Researcher: The chemical problem here is a mixed surface. The target, a bacterial acylphosphatase, offers a glycine-rich loop with exposed backbone, and beside it arginines and tyrosines. A binder therefore has to satisfy polar backbone groups, positive charge and broad aromatic rings, all within a small area. These are the two starting chains.

Target sequence: MSRKRLHIYGQVQGVGFRYYMRQRAGSLQLGGWVRNCPDGSVEAVVDGPDEAVESLVAWARGGPSGAGVETVQVKDDASDEALTGFRITSA

Starting binder sequence: QVEIVLDANPERTFIAVDIKELSKKGIKVEDLDFIVKINGKEEKVPYSFLLKEKEAIQNGVVMMYIPGMKPGDEIIVKDKNGNVLAIATLQ

Folding the sequences together gives this model.
């Protein structure tokens, strides 16, 4: 089990990034959330089995076909709250 | 029964319309009208604008990019009889 925080930079808003991430996280049975940030980036917290989390992170480095992902910063997330299901949040 | 996800940047708005529950009832994409209301003016989205993403189509999701949407503009999903099935407003 791991919980990762992602900060995703590039042409990553307006391309369905949050939608595709929610769909993929759901199929991998991951918990967490994803949001568009005011600076044009996408931020997410992803929680679940290590292999599934790594799979989602690997996907995020390329993103959906319309995205231009430049950088994905990944770090451990220290939050303890239960993250059941994966949600798009507006902030 | 119909979920709409909007994801905009300055150039365009990504729209995903989840019609999975309608598809289970035998309703097809060509049985629906997708209408954008931009600056108060309604226009039907031509079916040629719909993305041909095979995985999304198989999962009952209709996707499109619409240029020129601004906060307050709408996407409207109607059936053949003109009943409104869903509306989403760009925030």
């Amino acid at each position: 089990m791991s919980r990762k925080r992602l900060h995703i930079y590039g042409q990553v808003q307006g391309v369905g990034f949050r939608y595709y991430m929610r769909q993929r996280a759901g199929s991998l049975q991951l918990g967490g959330w994803v949001r568009n940030c005011p600076d044009g980036s996408v931020e997410a917290v992803v929680d679940g089995p290590d292999e599934a989390v790594e799979s989602l992170v690997a996907w995020a480095r390329g993103g959906p076909s319309g995205a231009g992902v430049e950088t994905v910063q990944v770090k451990d997330d220290a939050s303890d709250e239960a993250l059941t299901g994966f949600r798009i949040t507006s902030a | 029964q119909v979920e709409i996800v909007l994801d905009a940047n300055p150039e365009r708005t990504f729209i995903a319309v989840d019609i999975k529950e309608l598809s289970k009832k035998g309703i097809k994409v060509e049985d629906l009208d997708f209408i954008v209301k931009i600056n108060g003016k309604e226009e039907k989205v031509p079916y040629s604008f719909l993305l041909k993403e095979k995985e999304a189509i198989q999962n009952g999701v209709v996707m499109m990019y619409i240029p020129g949407m601004k906060p307050g503009d709408e996407i409207i999903v109607k059936d053949k009889n003109g009943n409104v099935l869903a509306i989403a407003t760009l925030q």

How does the starting design meet that surface?

Modeller: Mostly with strands. Everything I describe, structures and binding effects alike, is computed; nothing has been measured. In the model, the binder's D7 reaches the target's loop backbone from G14 to F17, forms a salt bridge with R18 and hydrogen-bonds to N36. The binder's E3 pairs with the target's R22, and N9 hydrogen-bonds to the backbone of Q13. The backbone of L6 bonds to R18. The greasy side is F14, lying against the target's V15, G16, Y19 and Y20, with V5, A16, V61 and M63 also touching the tyrosines.

Researcher: The first round pairs E53D, in a binder loop, with M63L, on strand 5. Both keep the general character of the side chain. What happens?

Modeller: The pair is computed to be favorable, and it becomes the best design so far. E53 only grazes the target's Y20 and S65, whereas D53 hydrogen-bonds to Y20. At 63, methionine rests on Y20, while leucine rests on Y19. V5 loses its contact with Y19 in the process. The new polar bond may help, but the mutations come together, so neither can claim the gain.

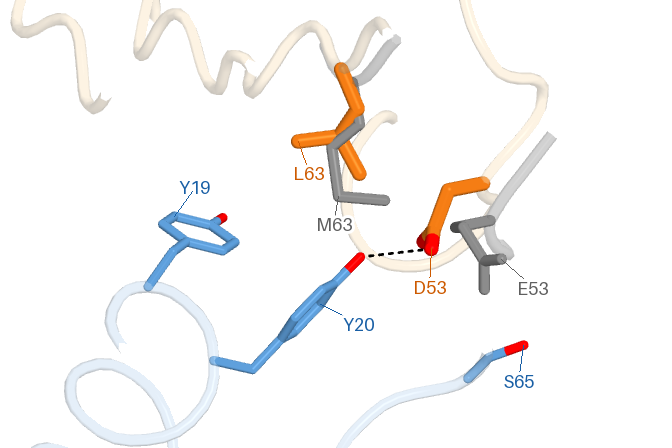
E53D and M63L, with the old side chains in gray, the new ones in orange and the target's Y19, Y20 and S65 in blue. Throughout, dashed lines are the polar contacts of just the one model drawn; the discussion ignores those that don't recur across predictions.

Researcher: Next come two strand 2 mutations, R12I and F14L. One swaps a charged side chain for a greasy one, and the other trades an aromatic ring for a smaller aliphatic group.

Modeller: Together they are predicted to be strongly damaging, so the best design so far stays. R12 makes only slight contact with the target's G14, but F14 covers V15, G16, Y19 and Y20. With both changed, the model no longer gives a reliable placement, so no new contacts can be read. Leucine's lack of an aromatic ring is a plausible part of the problem, though this pair can't separate it from R12I.

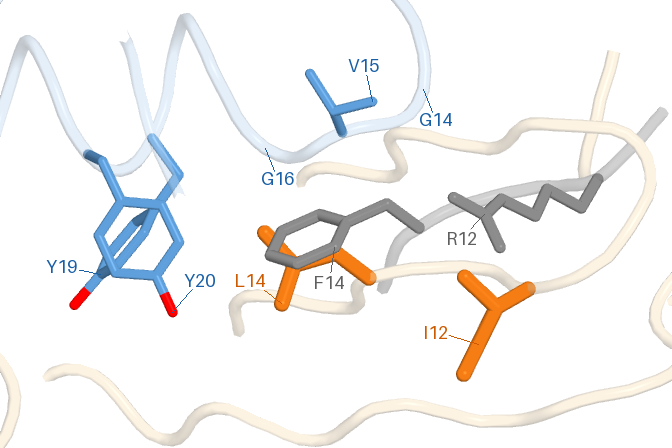
R12I and F14L beside the target's G14, V15, G16, Y19 and Y20.

Researcher: Then strand 1: E3F and D7S in the same round. Both remove a negative charge. How does the surface respond?

Modeller: Predicted affinity is far lower, and the pair is dropped. E3 had its salt bridge with the target's R22, and D7 had its bonds to the loop backbone, to R18 and to N36. Neither F3 nor S7 has a dependable position in the model. Losing two negative charges opposite two arginines probably hurts, but the shares of the two mutations are unknown.

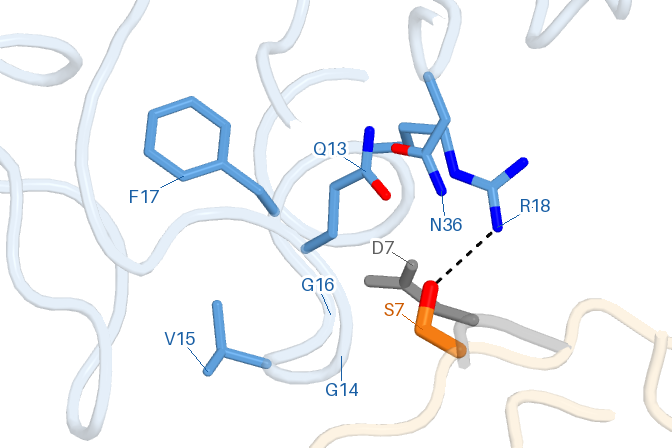
D7S beside the target's Q13, G14, V15, G16, F17, R18 and N36.

Researcher: What about E3N with D53I? Asparagine stays polar but gives up the charge, and isoleucine replaces the aspartate that came in with the first round.

Modeller: This combination also ranks far lower, and the best design so far is unchanged. N3 holds no lasting contact with the target, so the salt bridge to R22 is gone. I53 just brushes Y20, where D53 had a hydrogen bond. Isoleucine's side chain can't hydrogen-bond and asparagine carries no charge, which would fit the loss, but again two contacts go at once.

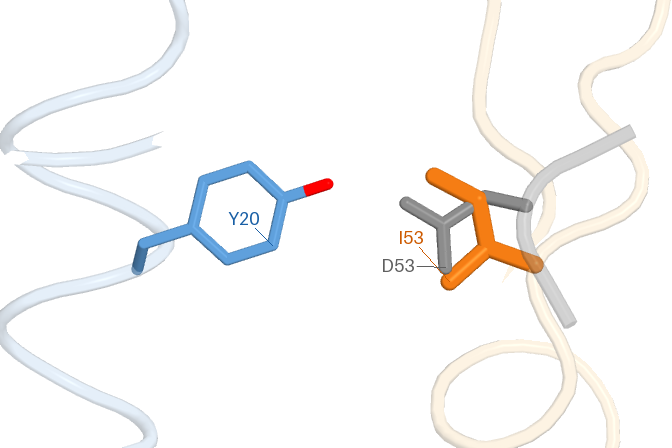
D53I beside the target's Y20.

Researcher: Now a single mutation, F14H. Histidine is still aromatic, but smaller and more polar. Is a ring of any kind enough?

Modeller: Apparently not: F14H is expected to reduce affinity, plainly though not drastically, and F14 is kept. Here the pose can be read. H14 still sits against the target's V15 and G16, but it gives up both Y19 and Y20. Since nothing else changes, the drop belongs to this position. A likely reason is that a smaller, more polar ring is a weaker partner for the two tyrosines.

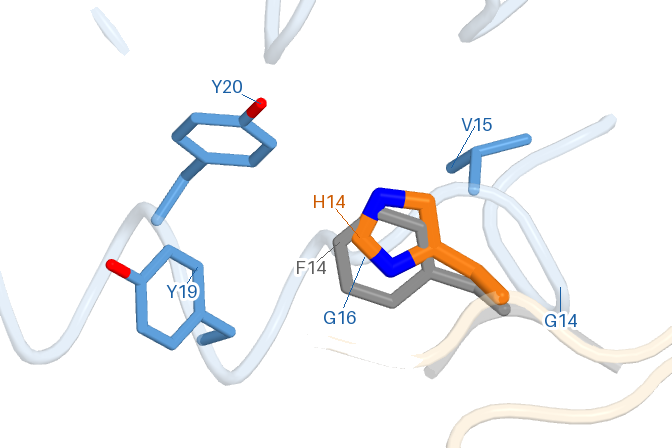
F14H beside the target's G14, V15, G16, Y19 and Y20.

Researcher: D7E and F14L come as a pair. Glutamate keeps the negative charge of aspartate but is longer. Does the charge carry it?

Modeller: Not in this company; the pair is predicted to be severely damaging and isn't carried forward. D7's network with the loop backbone, R18 and N36 can't be traced for E7, nor can F14's packing for L14, because the modelled pose is unreliable. The extra length of glutamate may not suit a site that aspartate fills, yet F14L could account for some or all of the fall.

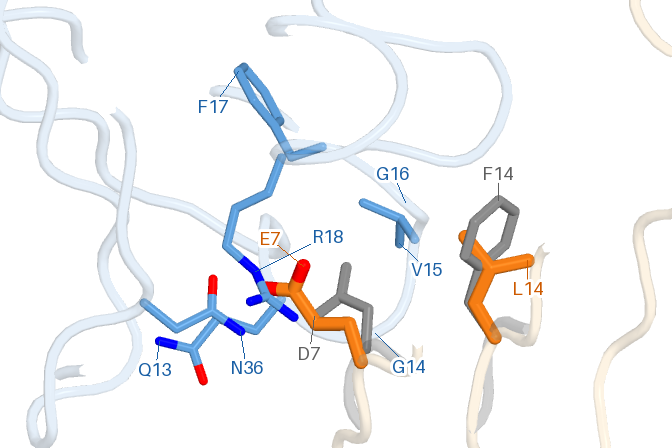
D7E and F14L, laid onto the earlier design's pose, with the target's Q13, G14, V15, G16, F17, R18 and N36.

Researcher: Y65R, on strand 5, is alone in its round. It exchanges an aromatic side chain for a long, positively charged one. What does the target make of that?

Modeller: It ranks higher, and the design with R65 becomes the best so far. The binder's Y65 has only passing contact with the target's G14 and V15. R65 instead hydrogen-bonds to the backbone of the target's own S65. Nearby, R12 gains a contact with G14 while N9 loses one. A long polar side chain that can reach exposed backbone is a reasonable explanation for the predicted gain.

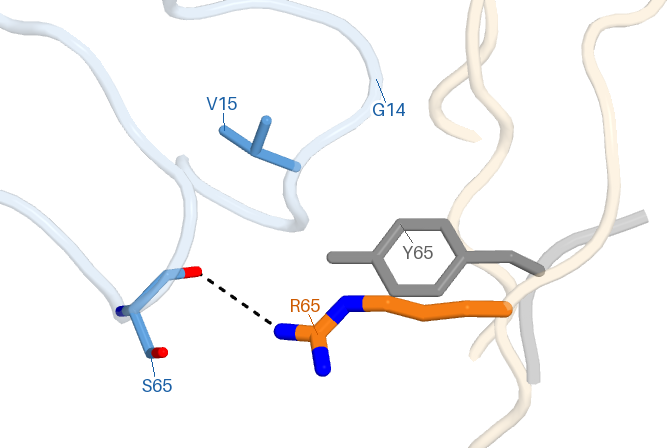
Y65R beside the target's G14, V15 and S65.

Researcher: With R65 in place, E3Q and F14L are tried together. Glutamine is close to glutamate in size but neutral.

Modeller: Predicted affinity drops sharply, and both mutations are left behind. E3's salt bridge with the target's R22 and F14's packing over V15, G16, Y19 and Y20 are the contacts at stake, and the model offers no trustworthy pose in which to look for replacements. Glutamine can't supply the charge that R22 was paired with, a likely cost, but one that can't be separated from the loss of the ring.

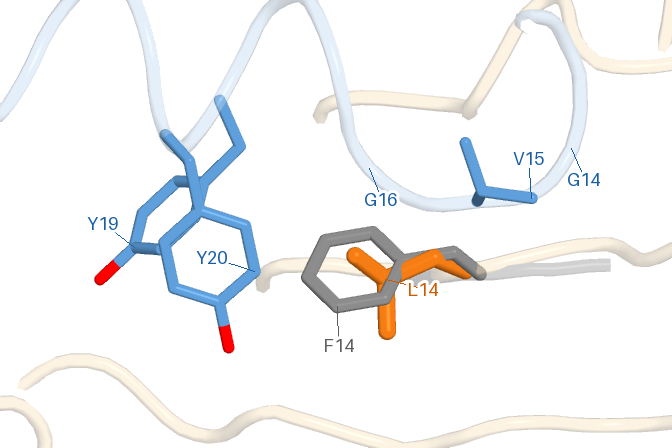
F14L, laid onto the earlier design's pose, with the target's G14, V15, G16, Y19 and Y20.

Researcher: L6K and F14M follow. Methionine is long and greasy without being aromatic, and lysine puts a positive charge on strand 1.

Modeller: The two are computed to be strongly unfavorable, so L6 and F14 remain. L6 contributes through its backbone, which hydrogen-bonds to the target's R18, and F14 through its ring. Neither K6 nor M14 can be placed with confidence. Adding positive charge near an arginine could be repulsive, but that is a guess about one half of a pair.

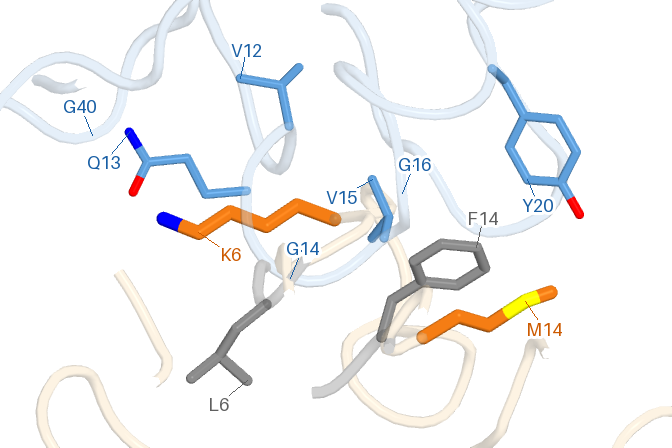
L6K and F14M, laid onto the earlier design's pose, with the target's V12, Q13, G14, V15, G16, Y20 and G40.

Researcher: N59Q is a gentle change on helix 2: the same amide group, on a longer side chain. Does the extra reach matter?

Modeller: It is predicted to be very damaging, even though it adds a bond. N59 merely skims the target's Q23, while Q59 hydrogen-bonds to it. Around it, N9 regains its contact with G14 and R12 loses its own. Those contacts don't explain so large a fall, and I'd rather leave it unexplained. N59 stays.

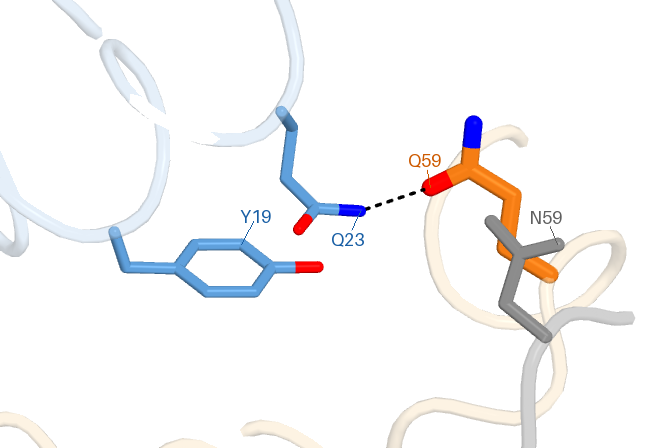
N59Q beside the target's Y19 and Q23.

Researcher: E3N returns, this time with A56H on helix 2, where a tiny side chain gives way to a bulky polar one.

Modeller: The pair ranks far lower, and the best design so far stands. E3 loses its salt bridge with the target's R22. A56 has only a glancing contact with Y19, and H56 has no settled position in the model. The missing charge at 3 is a sensible suspect, but histidine's bulk at 56 could matter too.

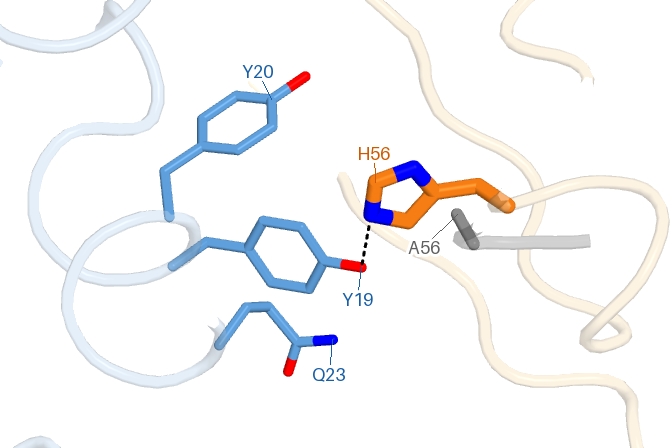
A56H beside the target's Y19, Y20 and Q23.

Researcher: D7S now appears by itself. Serine can still hydrogen-bond, but it is smaller and neutral. What does that tell us?

Modeller: It tells us that this one mutation is enough: D7S alone is expected to reduce affinity greatly, and D7 is kept. The aspartate's bonds to the loop backbone, its salt bridge with the target's R18 and its bond to N36 all lack a dependable replacement, since the pose itself becomes uncertain. The loss of negative charge beside R18 is the simplest inference.

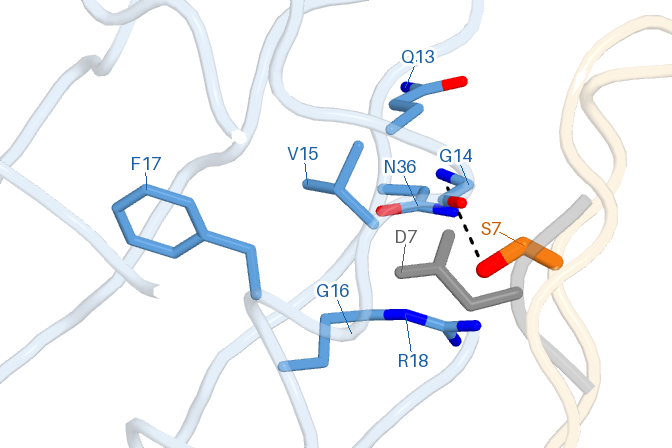
D7S beside the target's Q13, G14, V15, G16, F17, R18 and N36.

Researcher: Another pair: L6R on strand 1 and A16V on strand 2. One adds charge, the other a little greasy bulk.

Modeller: Together they are predicted to be highly damaging, and neither is adopted. The binder's L6 holds the target's R18 through a backbone hydrogen bond, and A16 sits against Y19. The variant has no reliable pose, so the fate of both contacts is unknown. Arginine at 6 would place like charge near R18, which may be unwelcome, but A16V can't be cleared.

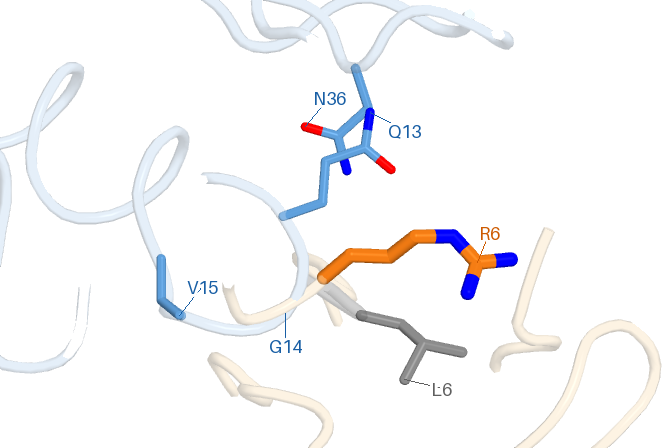
L6R, laid onto the earlier design's pose, with the target's Q13, G14, V15 and N36.

Researcher: E3Q is back, with F14V as its partner. Valine is greasy but much smaller than phenylalanine.

Modeller: Predicted affinity is far lower once more, and E3 and F14 both stay. The salt bridge to the target's R22 and the packing across V15, G16, Y19 and Y20 are again the contacts put at risk, with no clear pose to show what follows. Valine is probably too small to cover what the ring covers, though E3Q shares the blame to an unknown degree.

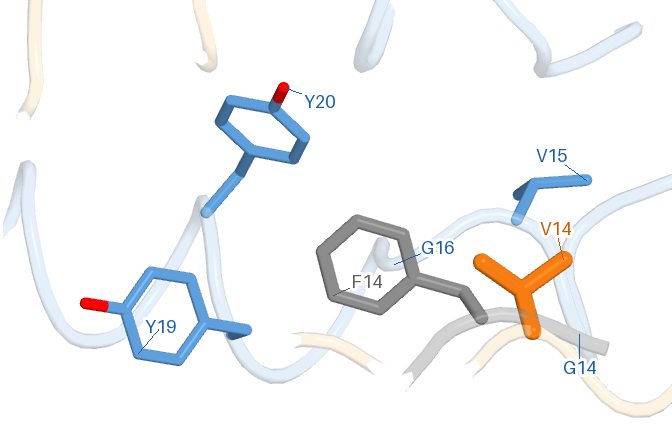
F14V beside the target's G14, V15, G16, Y19 and Y20.

Researcher: F14K and L63S replace two greasy side chains with polar ones, one of them charged. Can the tyrosines work with that?

Modeller: The prediction says no: the pair is computed to be very unfavorable and isn't kept. F14 touches both tyrosines and the loop, and L63 rests on the target's Y19. Neither K14 nor S63 is placed reliably. Removing greasy surface from both positions is a likely cause, with no way to divide it between them.

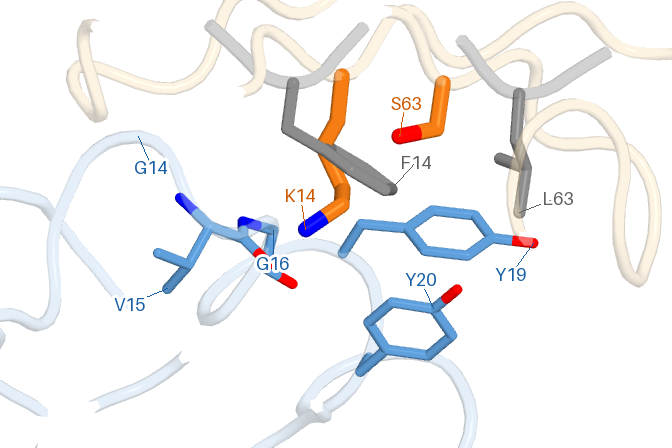
F14K and L63S, laid onto the earlier design's pose, with the target's G14, V15, G16, Y19 and Y20.

Researcher: V5I and R12Q come next. Isoleucine is slightly larger than valine, and glutamine is neutral where arginine is charged.

Modeller: This pair is predicted to be advantageous and becomes the best design so far. V5 touches the target's I88; I5 touches I88 and Y19. R12 only packs against G14, whereas Q12 hydrogen-bonds to that residue's backbone, and N9 contacts G14 again. The added greasy bulk at 5 may help, as may the new bond at 12, but the round doesn't say which matters more.

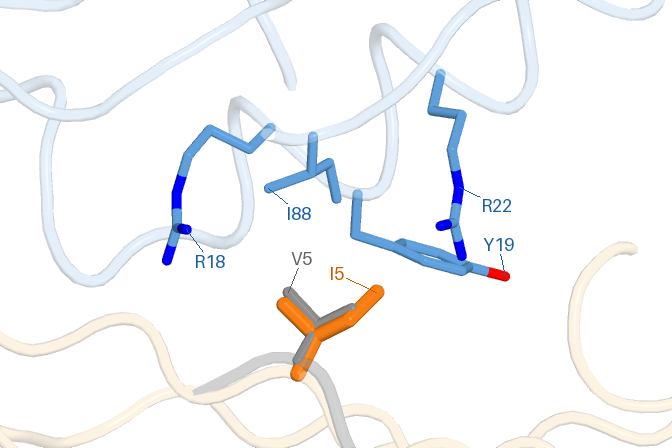
V5I beside the target's R18, Y19, R22 and I88.

Researcher: And L63M alone, which restores the starting residue at 63 within this newer design?

Modeller: It ranks far lower, so L63 stays. L63 rests on the target's Y19, while M63 touches both Y19 and Y20. By contacts alone, methionine looks at least as good, so they don't explain the result. It does show that leucine is favored in this setting, which the paired first round couldn't establish.

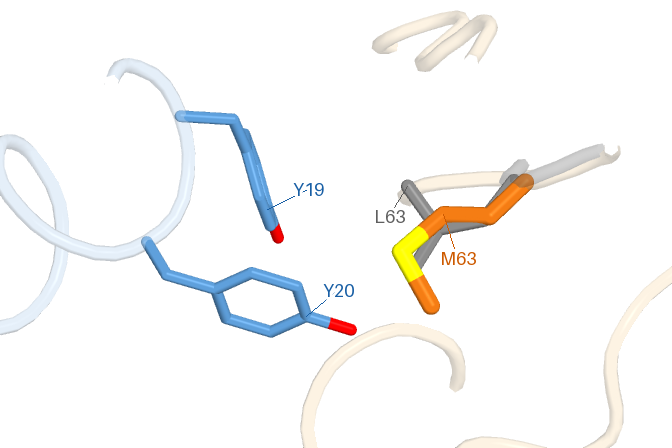
L63M beside the target's Y19 and Y20.

Researcher: Which design ends up best, and how far has it moved?

Modeller: The one that gained V5I and R12Q. With E53D, M63L and Y65R already in place, it differs from the start at five positions, ranks far higher in the predictions, and has a confidently modelled interface. One caution: the bond from R65 to the target's S65 isn't among its listed contacts, so that explanation for Y65R is less secure in the finished design.

Final binder sequence: QVEIILDANPEQTFIAVDIKELSKKGIKVEDLDFIVKINGKEEKVPYSFLLKDKEAIQNGVVLMRIPGMKPGDEIIVKDKNGNVLAIATLQ

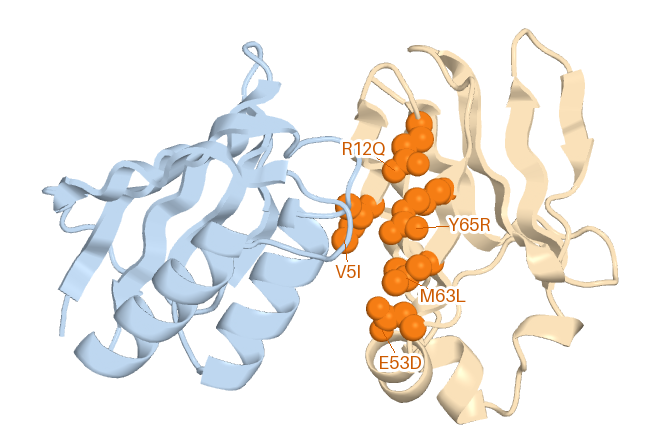
The whole final complex, with the target in pale blue, the binder in pale orange and the side chains that differ from the start as orange spheres.

Researcher: So what does this target want from a binder?

Modeller: The predictions favor a short, negatively charged side chain at 7, where aspartate serves the loop backbone, R18 and N36. Serine alone is strongly disfavored there; glutamate also fails, but only alongside F14L. At 14 they favor a large, greasy aromatic ring against V15, G16 and both tyrosines. Histidine alone is worse, and leucine, methionine, valine and lysine all fail in pairs.

At 3, keeping the negative charge opposite R22 looks wise, since phenylalanine, asparagine and glutamine all sit in losing pairs, though none was tested alone. At 6, leucine is the safer choice over lysine or arginine, with the same doubt. At 63 leucine is favored over methionine, and isoleucine at 5 fits the greasy patch of Y19 and I88.

Around the rim, polar side chains that reach the target look useful: glutamine at 12 for the G14 backbone, aspartate at 53 for Y20, and perhaps arginine at 65. Of these, only the arginine was tried alone. What to avoid is stripping charge from the arginine-facing strand, putting small or polar groups against the tyrosines, and trusting an extra contact by itself. N59Q gains a hydrogen bond and is still predicted to bind far worse.